# Minibinder edits against a Hahella DUF4325 domain-containing protein

Target sequence (DUF4325 domain-containing protein from Hahella, possibly a single domain): MNEIQPLNIAPEHNIDCQPMLYTLKGEFEKTVLLMRFSGTYGYGCKGNTDARYMTAMTHASIAFADPDALVFDFSKLTYEWGDAMAGVIAAGCERELETLVIAGEMAQEGLISLVDSEMMMEPSEVVFISLESANERLKHLLGAC

Starting minibinder, 92 residues: NRKLNRVAYLTNFVEKKLENGESLDPEVYHEFFYEAAELIYDILYDPDLPISDEAFDLYYQIIDVLEEEEFDEDSVVEVYELQKQLVEVLEQ

Folding the sequences together gives this model.
């Protein structure tokens, strides 16, 4: 017998999420969705649960904000390994959103390795240490905007 | 080879933990080494890469340790040492 139960869309997890918006000024203004995730990305199965949450929150935020670009702010995130993170970073792919990552000290080495090996991207074009440097890259990616 | 770079990163991650004298939880590192083994499998069975018999032998030794009935902290060290050797062979 099947029983209908409530779905907890935001279960307990070690990751805090703060979606934000800003305008990137240039020849044309562009809206950027800034997804700040903080906390400790878990190992193995715990990391898979974290990735599922982060992906779901990112998709919901993209649907609500309809942005021109996506930036992940991992400056307060601890991430060391787990390939499910590639799915988080790729969350904007169906919408063809330009996507960049800000990495703090506790995530930078692992994210560079992940981007290079699992996503087949040049880390220097995707992973940045500051919002300022990420925005300079976004201006190039979005063309004469 | 980008997958080999990732395997090397994962190997160095364990090396740093061992050098610092950190306790290596066998349950956690069992999952860790299976993630690394998936990358190694993809490298070994890439038809464009010249892979030696020694590389396949080291890989199957790693799998044998991972599949042992008891996977303990000594097993973590054993897999690390085999994987380090395998990375060295693959980088030649």
């Amino acid at each position: 017998m099947n029983e209908i139960q409530p779905l907890n869309i935001a279960p307990e997890h070690n990751i805090d999420c703060q979606p934000m918006l800003y305008t990137l000024k240039g020849e044309f203004e562009k809206t950027v969705l800034l997804m700040r995730f903080s906390g400790t990305y878990g190992y193995g199965c715990k990391g898979n649960t974290d990735a599922r949450y982060m992906t779901a929150m990112t998709h919901a935020s993209i649907a609500f904000a309809d942005p021109d670009a996506l930036v992940f702010d991992f400056s307060k995130l601890t991430y060391e390994w787990g390939d499910a993170m590639a799915g988080v970073i790729a969350a904007g792919c169906e919408r063809e959103l330009e996507t960049l990552v800000i990495a703090g000290e506790m995530a930078q080495e692992g994210l560079i390795s992940l981007v290079d090996s699992e996503m087949m991207m040049e880390p220097s074009e995707v992973v940045f240490i500051s919002l300022e440097s990420a925005n300079e890259r976004l201006k190039h990616l979005l063309g004469a905007c | 080879n980008r997958k080999l770079n990732r395997v090397a990163y994962l190997t160095n991650f364990v090396e740093k933990k061992l050098e610092n004298g950190e306790s290596l939880d066998p349950e956690v590192y069992h999952e860790f080494f299976y993630e690394a083994a998936e990358l190694i499998y993809d490298i070994l069975y890439d038809p464009d890469l010249p892979i030696s018999d020694e590389a396949f032998d080291l890989y199957y030794q790693i799998i044998d340790v991972l599949e042992e009935e008891e996977f303990d902290e000594d097993s973590v060290v054993e897999v690390y040492e085999l994987q380090k050797q395998l990375v060295e062979v693959l980088e030649q």

The site combined the target's loop residues Tyr43, Gly44 and Tyr79 to Trp81 with helical residues including Asp83, Glu109, Gly110, Ser113, Leu114 and Asp116 to Glu118. It offered aromatic rings, small residues and many acidic side chains. The starting binder's helix 1 ran from target Asp116 toward Glu109 and Glu80, while its helix 2 met Tyr43, Trp81 and Asp83.

All structures and binding effects here were model predictions, and experiments might show otherwise. Each variant was made from, and compared with, the incumbent, the best design up to that point.

## p.Phe13Leu

Variant p.Phe13Leu was annotated as affinity-enhancing in the prediction. On binder helix 1, leucine rested against target Glu80 and Trp81, as phenylalanine had, and binder Lys17 gained a salt bridge to Glu80. The smaller side chain may have kept the useful nonpolar contact while letting that charge pair form. The edit was carried forward.

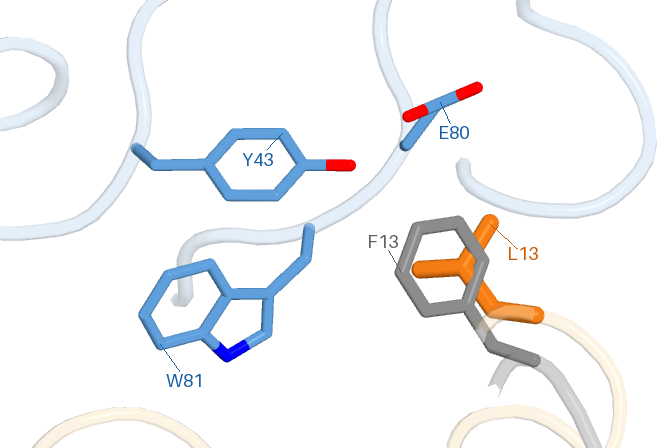
Close-up of p.Phe13Leu, with the old side chain gray, the new one orange, and target Tyr43, Glu80 and Trp81 blue. The close-ups each come from a single predicted structure, whose polar contacts are dashed; only those that persist from model to model count as bonds in the text.

## p.Phe32Arg

The binder carrying p.Phe32Arg was predicted to underperform the incumbent. Phe32, on helix 2, had lain against target Trp81, whereas the arginine variant could not be placed reliably. A charged group was probably a poor substitute for a nonpolar surface beside the indole ring. Phe32 stayed.

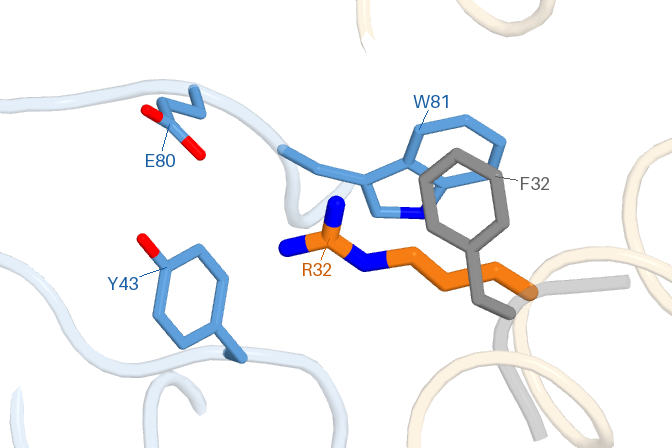
Position 32 in p.Phe32Arg, with target Tyr43, Glu80 and Trp81.

## p.Tyr9Glu

With p.Tyr9Glu, the modelled association seemed to deteriorate. Tyr9, on helix 1, had hydrogen-bonded to the backbone of target Glu80 and lain across Glu80, Glu109, Gly110 and Ser113. Glutamate touched Trp81 and hydrogen-bonded to Ser113, but lost the backbone bond and brought negative charge near Glu109. Added contacts from binder Arg2 and Arg6 apparently did not compensate, and the edit was dropped.

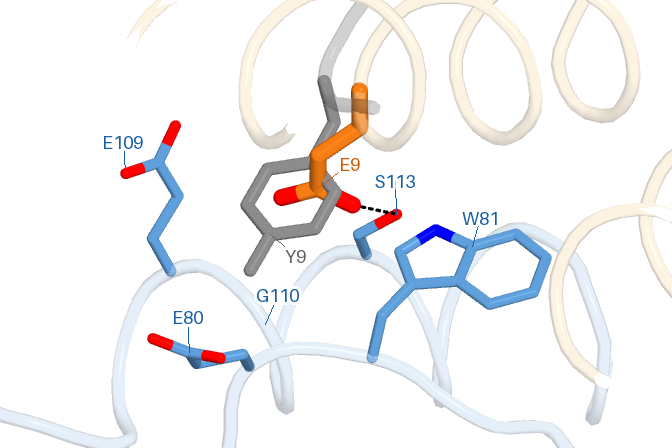
The p.Tyr9Glu edit beside target Glu80, Trp81, Glu109, Gly110 and Ser113.

## p.Arg6Thr/p.Val28Ala

On this prediction, p.Arg6Thr/p.Val28Ala made binding weaker. In the incumbent, Arg6 on helix 1 formed a salt bridge with target Asp83, hydrogen-bonded to Ser113 and touched Ser117. Threonine kept only the Ser117 contact. On helix 2, Val28 had rested on target Tyr43, while alanine merely grazed Tyr43 and Gly44.

Binder Tyr9 also lost contact with Ser113, although Arg2 gained a salt bridge to target Glu122 and Lys17 reached Tyr43. Either shortened side chain could have caused the decline, and neither was kept.

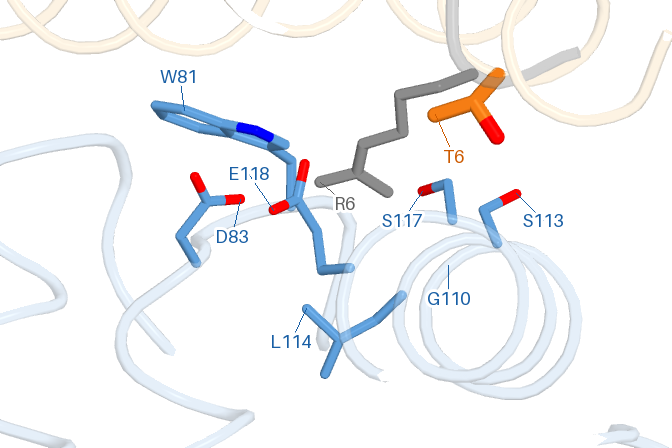
The p.Arg6Thr edit with target residues including Asp83, Ser113 and Ser117.

## p.Tyr9Arg/p.Glu31Gly

Variant p.Tyr9Arg/p.Glu31Gly was annotated as strongly affinity-lowering in the prediction, and no dependable complex emerged. The edits removed Tyr9, with its bond to the target's Glu80 backbone, and the helix 2 side chain of Glu31, which had touched target Gly44. Arginine might seem suited to nearby acids, but it cannot reproduce a tyrosine ring, and glycine tends to destabilize helices. Their effects could not be separated, and both were discarded.

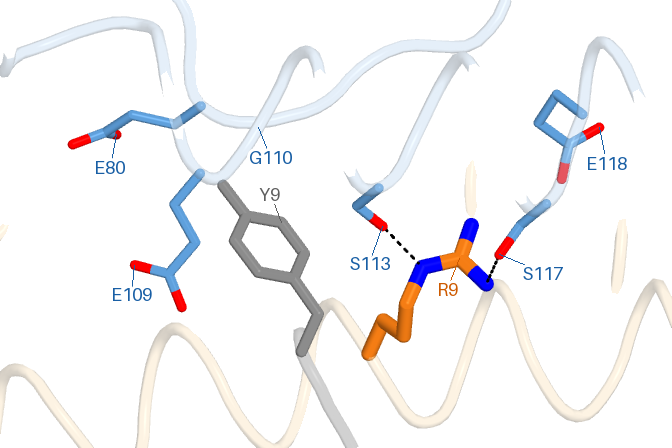
The p.Tyr9Arg edit with target residues including Glu80, Glu109 and Ser113.

## p.Leu10Phe

The binder carrying p.Leu10Phe fell short of the incumbent in predicted binding. Leu10, on helix 1, had only brushed target Trp81, and phenylalanine made fuller contact. Binder Arg2 and Arg6 gained hydrogen bonds, but Val28 lost its hold on target Tyr43. The larger ring may have shifted the binder at the expense of helix 2, so a better local contact need not mean a better interface. Leucine was retained.

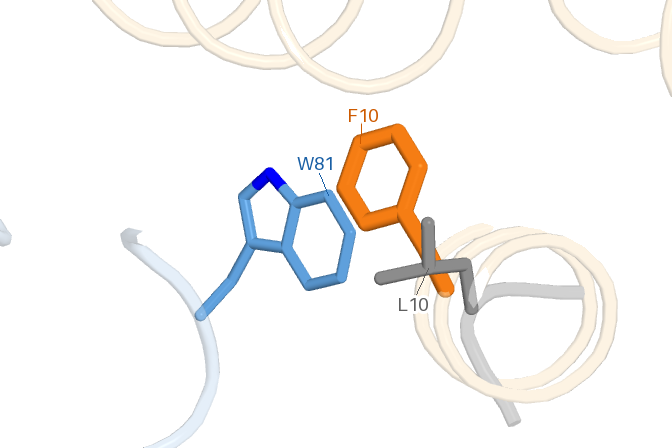
The p.Leu10Phe edit next to target Trp81.

## p.Tyr29Ile

With p.Tyr29Ile, the modelled association seemed to hold. Neither residue at this helix 2 position made lasting contact with the target, which probably explained the tolerance. Binder Arg2 picked up a hydrogen bond to the backbone of target Asp116 without evident benefit. The incumbent was unchanged.

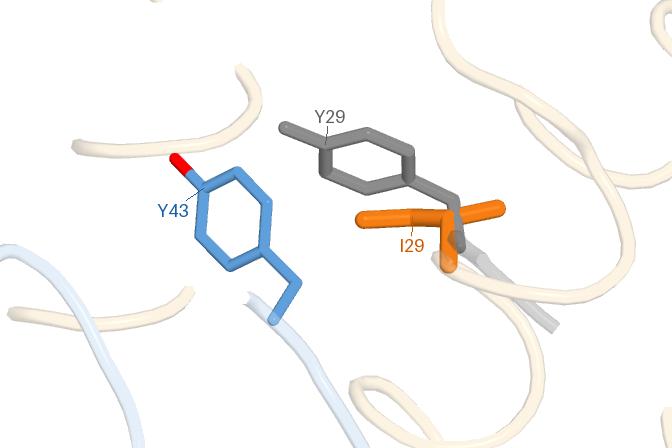
Position 29 in p.Tyr29Ile, with target Tyr43.

## p.Lys16Tyr/p.Val28Arg

On this prediction, p.Lys16Tyr/p.Val28Arg made binding much weaker. Lys16, on helix 1, had been in marginal contact with target Glu109, and Val28 had sat against Tyr43. The variant's placement was too uncertain to assign new contacts. Losing a positive charge near Glu109 or crowding Tyr43 with a long, charged side chain could each have contributed. The pair was set aside.

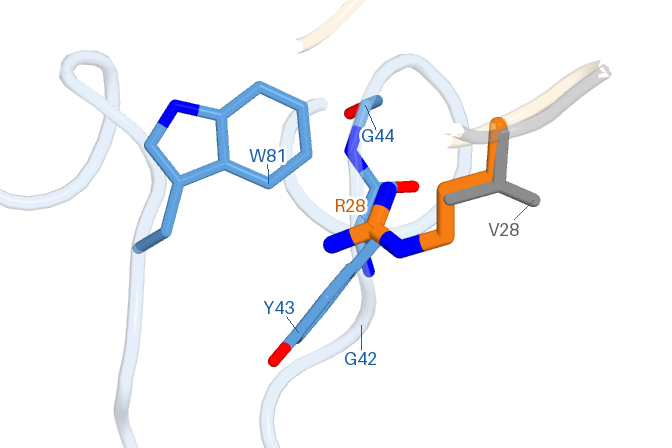
The p.Val28Arg edit, laid onto the earlier design's pose, with target Gly42, Tyr43, Gly44 and Trp81.

## p.Tyr9His

Variant p.Tyr9His was annotated as strongly affinity-lowering in the prediction and gave no trustworthy binding geometry. Histidine is aromatic and can hydrogen-bond, but it is shorter and more polar than tyrosine. It probably could not both cover the target's Glu109, Gly110 and Ser113 and reach the Glu80 backbone. Tyr9 remained.

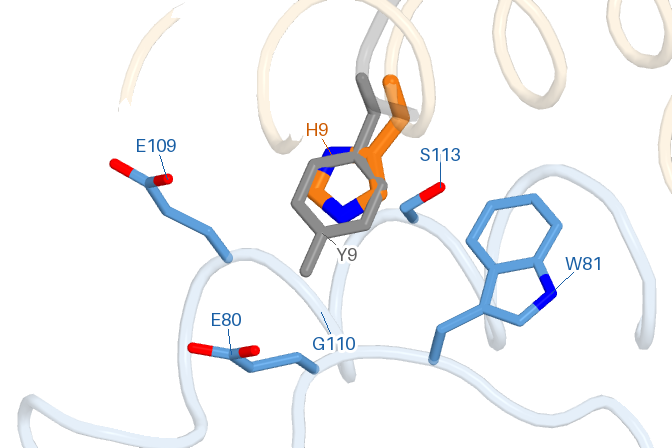
The p.Tyr9His edit beside target Glu80, Trp81, Glu109, Gly110 and Ser113.

## p.Arg6Asp/p.Glu31Gln

The binder carrying p.Arg6Asp/p.Glu31Gln was predicted to underperform the incumbent by a wide margin, with no reliable placement. Aspartate reversed the charge of the residue that had paired with target Asp83, while glutamine neutralized the one beside Gly44. Repulsion at position 6 was a plausible cause, though this pair could not establish it. Neither edit was adopted.

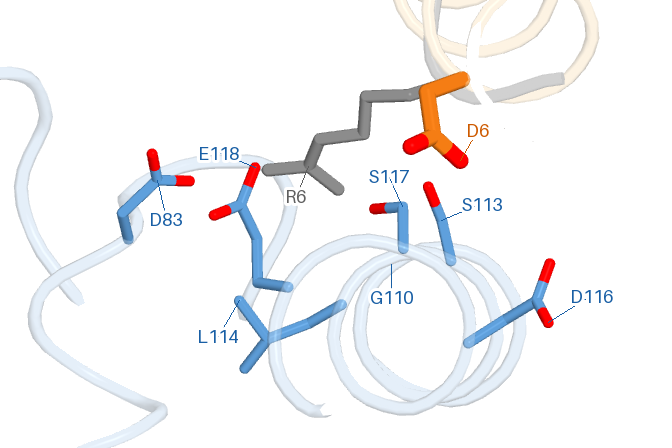
The p.Arg6Asp edit, laid onto the earlier design's pose, with target residues including Asp83, Ser113 and Glu118.

## p.Phe32Met/p.Glu35Gln

With p.Phe32Met/p.Glu35Gln, the modelled association seemed to improve greatly. Both edits lay on helix 2. Phe32 had contacted target Trp81, and the more flexible methionine reached Tyr43 as well. Glu35 had lain against Trp81 with its charge close to that of target Asp83, whereas neutral glutamine hydrogen-bonded to Trp81.

Broader nonpolar contact and relief of charge repulsion were both reasonable explanations, but neither edit was tested alone. Both were carried forward.

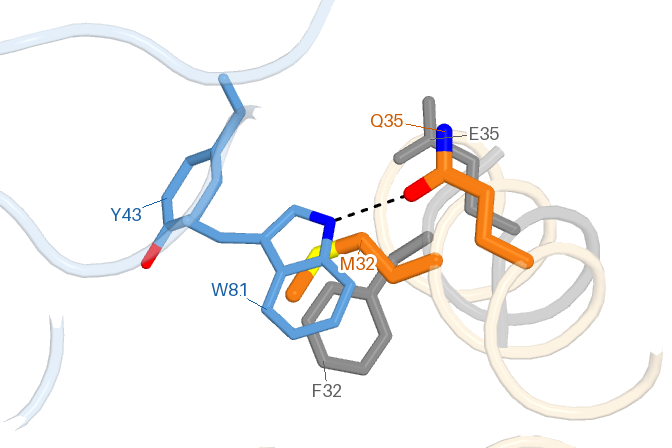
The p.Phe32Met/p.Glu35Gln edits with target Tyr43 and Trp81.

## p.Arg6Phe

On this prediction, p.Arg6Phe made binding much weaker. In the new incumbent, Arg6 formed salt bridges with target Asp83 and Glu118, hydrogen-bonded to Ser113 and lay along Trp81 and Ser117. Phenylalanine offered bulk without charge or hydrogen-bond donors, which probably suited this acidic spot poorly. Its complex was left unresolved, and arginine stayed.

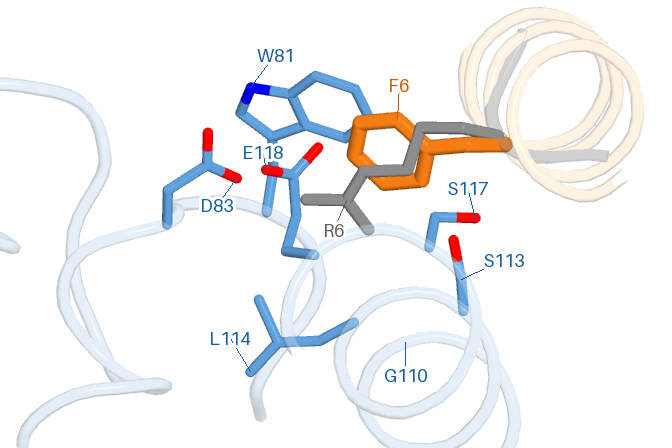
The p.Arg6Phe edit, laid onto the earlier design's pose, with target residues including Trp81, Asp83 and Glu118.

## p.Leu10Tyr/p.Lys16His

Variant p.Leu10Tyr/p.Lys16His was annotated as strongly affinity-lowering in the prediction, and its position on the target was uncertain. By this stage, Leu10 sat against target Trp81 and Lys16 formed a salt bridge with Glu109. Tyrosine may have been too bulky, as phenylalanine had seemed to be, and the shorter, mostly neutral histidine was unlikely to preserve the bridge. Either could have been responsible, and both were dropped.

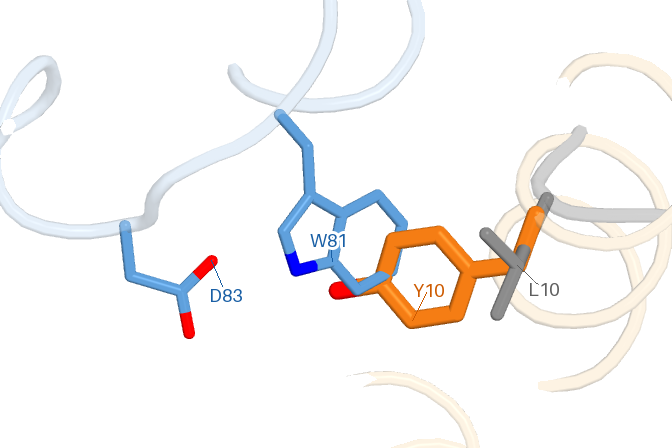
The p.Leu10Tyr edit, laid onto the earlier design's pose, with target Trp81 and Asp83.

## p.Glu31Phe

The binder carrying p.Glu31Phe lagged far behind the incumbent in predicted binding and yielded no credible complex. Glu31 had only skimmed target Gly44, so the contacts did not explain a loss this large. A rigid ring may have lacked room beside that loop. Glutamate was kept.

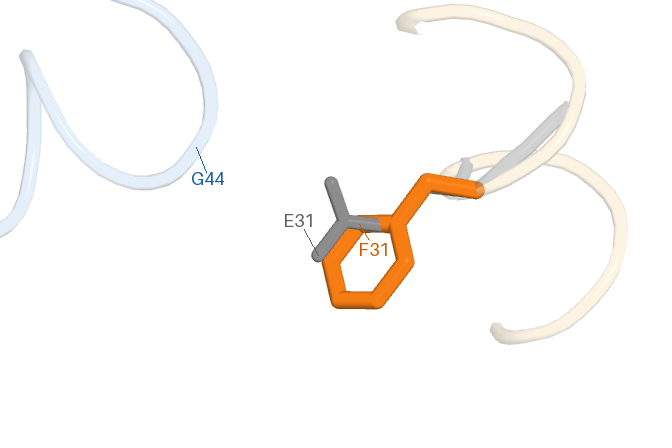
The p.Glu31Phe edit, laid onto the earlier design's pose, with target Gly44.

## p.Tyr9Ala

With p.Tyr9Ala, the modelled association seemed to deteriorate sharply, leaving no dependable arrangement of the two proteins. Tyr9 had spanned target Glu80, Trp81, Glu109, Gly110 and Ser113 while bonding to the Glu80 backbone. A methyl group could supply neither that coverage nor that bond. Together with the glutamate and histidine results, this suggested that tyrosine's size and hydroxyl suited the position, and it was retained.

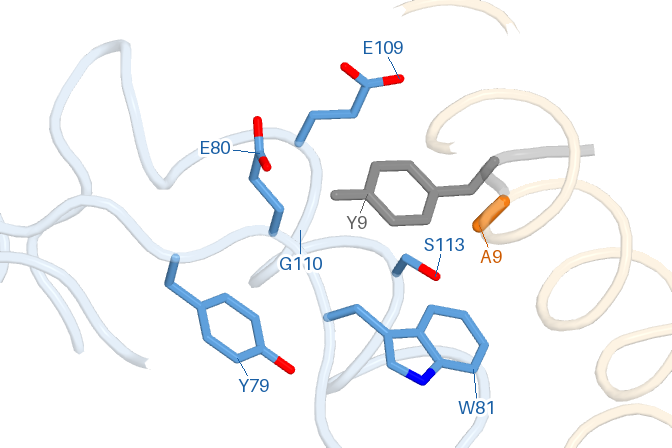
The p.Tyr9Ala edit with target Tyr79, Glu80, Trp81, Glu109, Gly110 and Ser113.

## p.Arg6Met

On this prediction, p.Arg6Met made binding much weaker, and the binder could not be positioned with confidence. Methionine resembles arginine's long, flexible stem but cannot form its salt bridges to target Asp83 and Glu118. As with phenylalanine, the result pointed to a need for the charged, hydrogen-bonding tip. The edit was discarded.

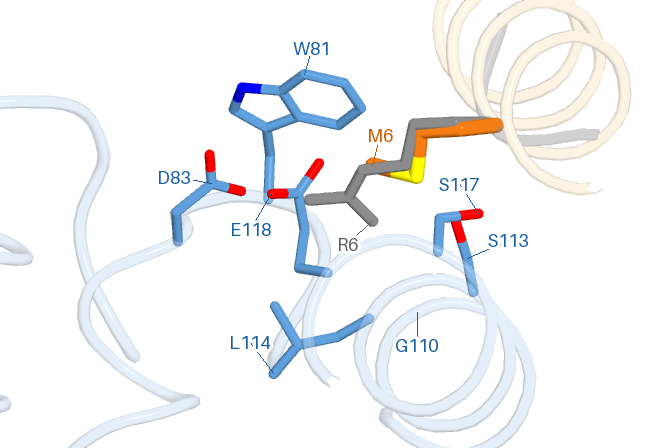
The p.Arg6Met edit, laid onto the earlier design's pose, with target residues including Asp83, Ser113 and Glu118.

## p.Arg2Ala

Variant p.Arg2Ala was annotated as affinity-enhancing in the prediction. Near the start of helix 1, Arg2 had formed a salt bridge with target Asp116, touched Met120 and made a backbone hydrogen bond with Ser117. Alanine simply nestled against Asp116 and Ser117, while binder Arg6 gained closer contact with Glu118. A small, helix-favoring residue may have let this end settle better, outweighing a salt bridge at the rim. The edit was carried forward.

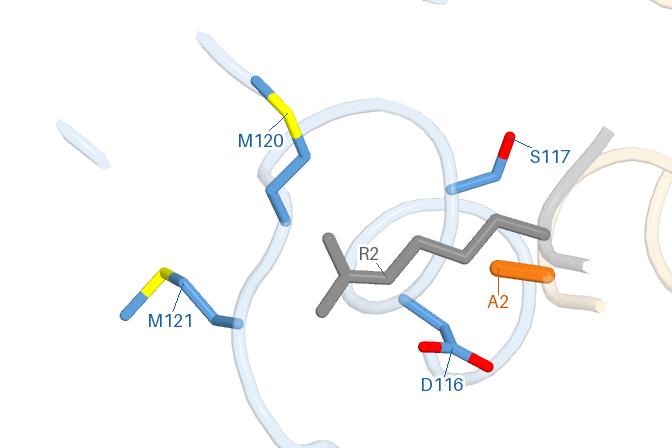
The p.Arg2Ala edit with target Asp116, Ser117, Met120 and Met121.

## p.Leu13Lys

The binder carrying p.Leu13Lys was predicted to underperform the incumbent. Lysine formed a salt bridge with target Glu109 but gave up leucine's contact with Glu80. A compact nonpolar side chain there appeared to be worth more than the new charge pair, so Leu13 stayed.

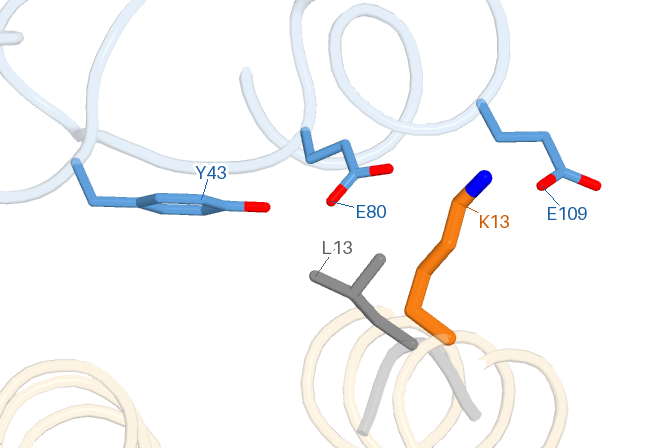
The p.Leu13Lys edit with target Tyr43, Glu80 and Glu109.

## Final design

The best design carried p.Arg2Ala/p.Phe13Leu/p.Phe32Met/p.Glu35Gln. Its predicted binding was far better than that of the starting binder, and its interface was modelled with confidence.

Final sequence: NAKLNRVAYLTNLVEKKLENGESLDPEVYHEMFYQAAELIYDILYDPDLPISDEAFDLYYQIIDVLEEEEFDEDSVVEVYELQKQLVEVLEQ

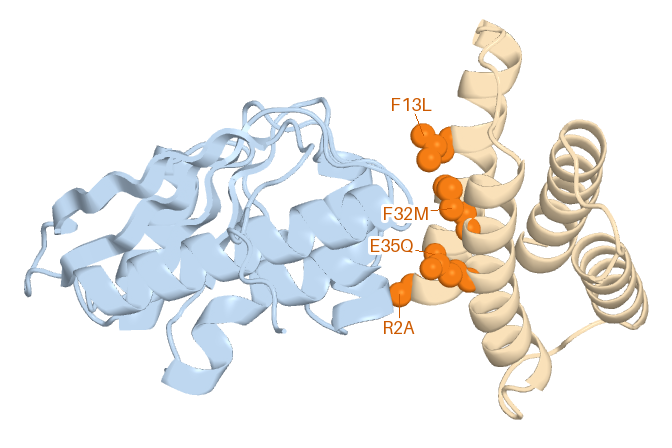
The final complex, with the target pale blue, the binder pale orange and side chains that differ from the start as orange spheres.

## What the predictions favored at this site

The predictions favored binder Arg6 and Tyr9 as the core of the interface. Position 6 called for a long, positive side chain reaching target Asp83, Glu118 and Ser113. Position 9 called for tyrosine, covering the surface around target Gly110 and bonding to the Glu80 backbone. Every variant that replaced either fared worse.

Around target Trp81, Glu80 and Tyr43, the predictions favored medium-sized nonpolar residues: binder Leu10, Leu13, Val28 and Met32, with Lys17 pairing with Glu80. Neutral Gln35 bonded to Trp81, though its benefit was seen only together with Met32, and Val28 was never changed alone. Alanine was preferred to arginine at position 2, and position 29 tolerated isoleucine.

The changes to avoid were phenylalanine at binder positions 10 and 31, positive charges at 13 and 32, and probably acidic side chains close to target Asp83 or Glu109. Although the site was acidic, the predictions rewarded positive charge only in particular places.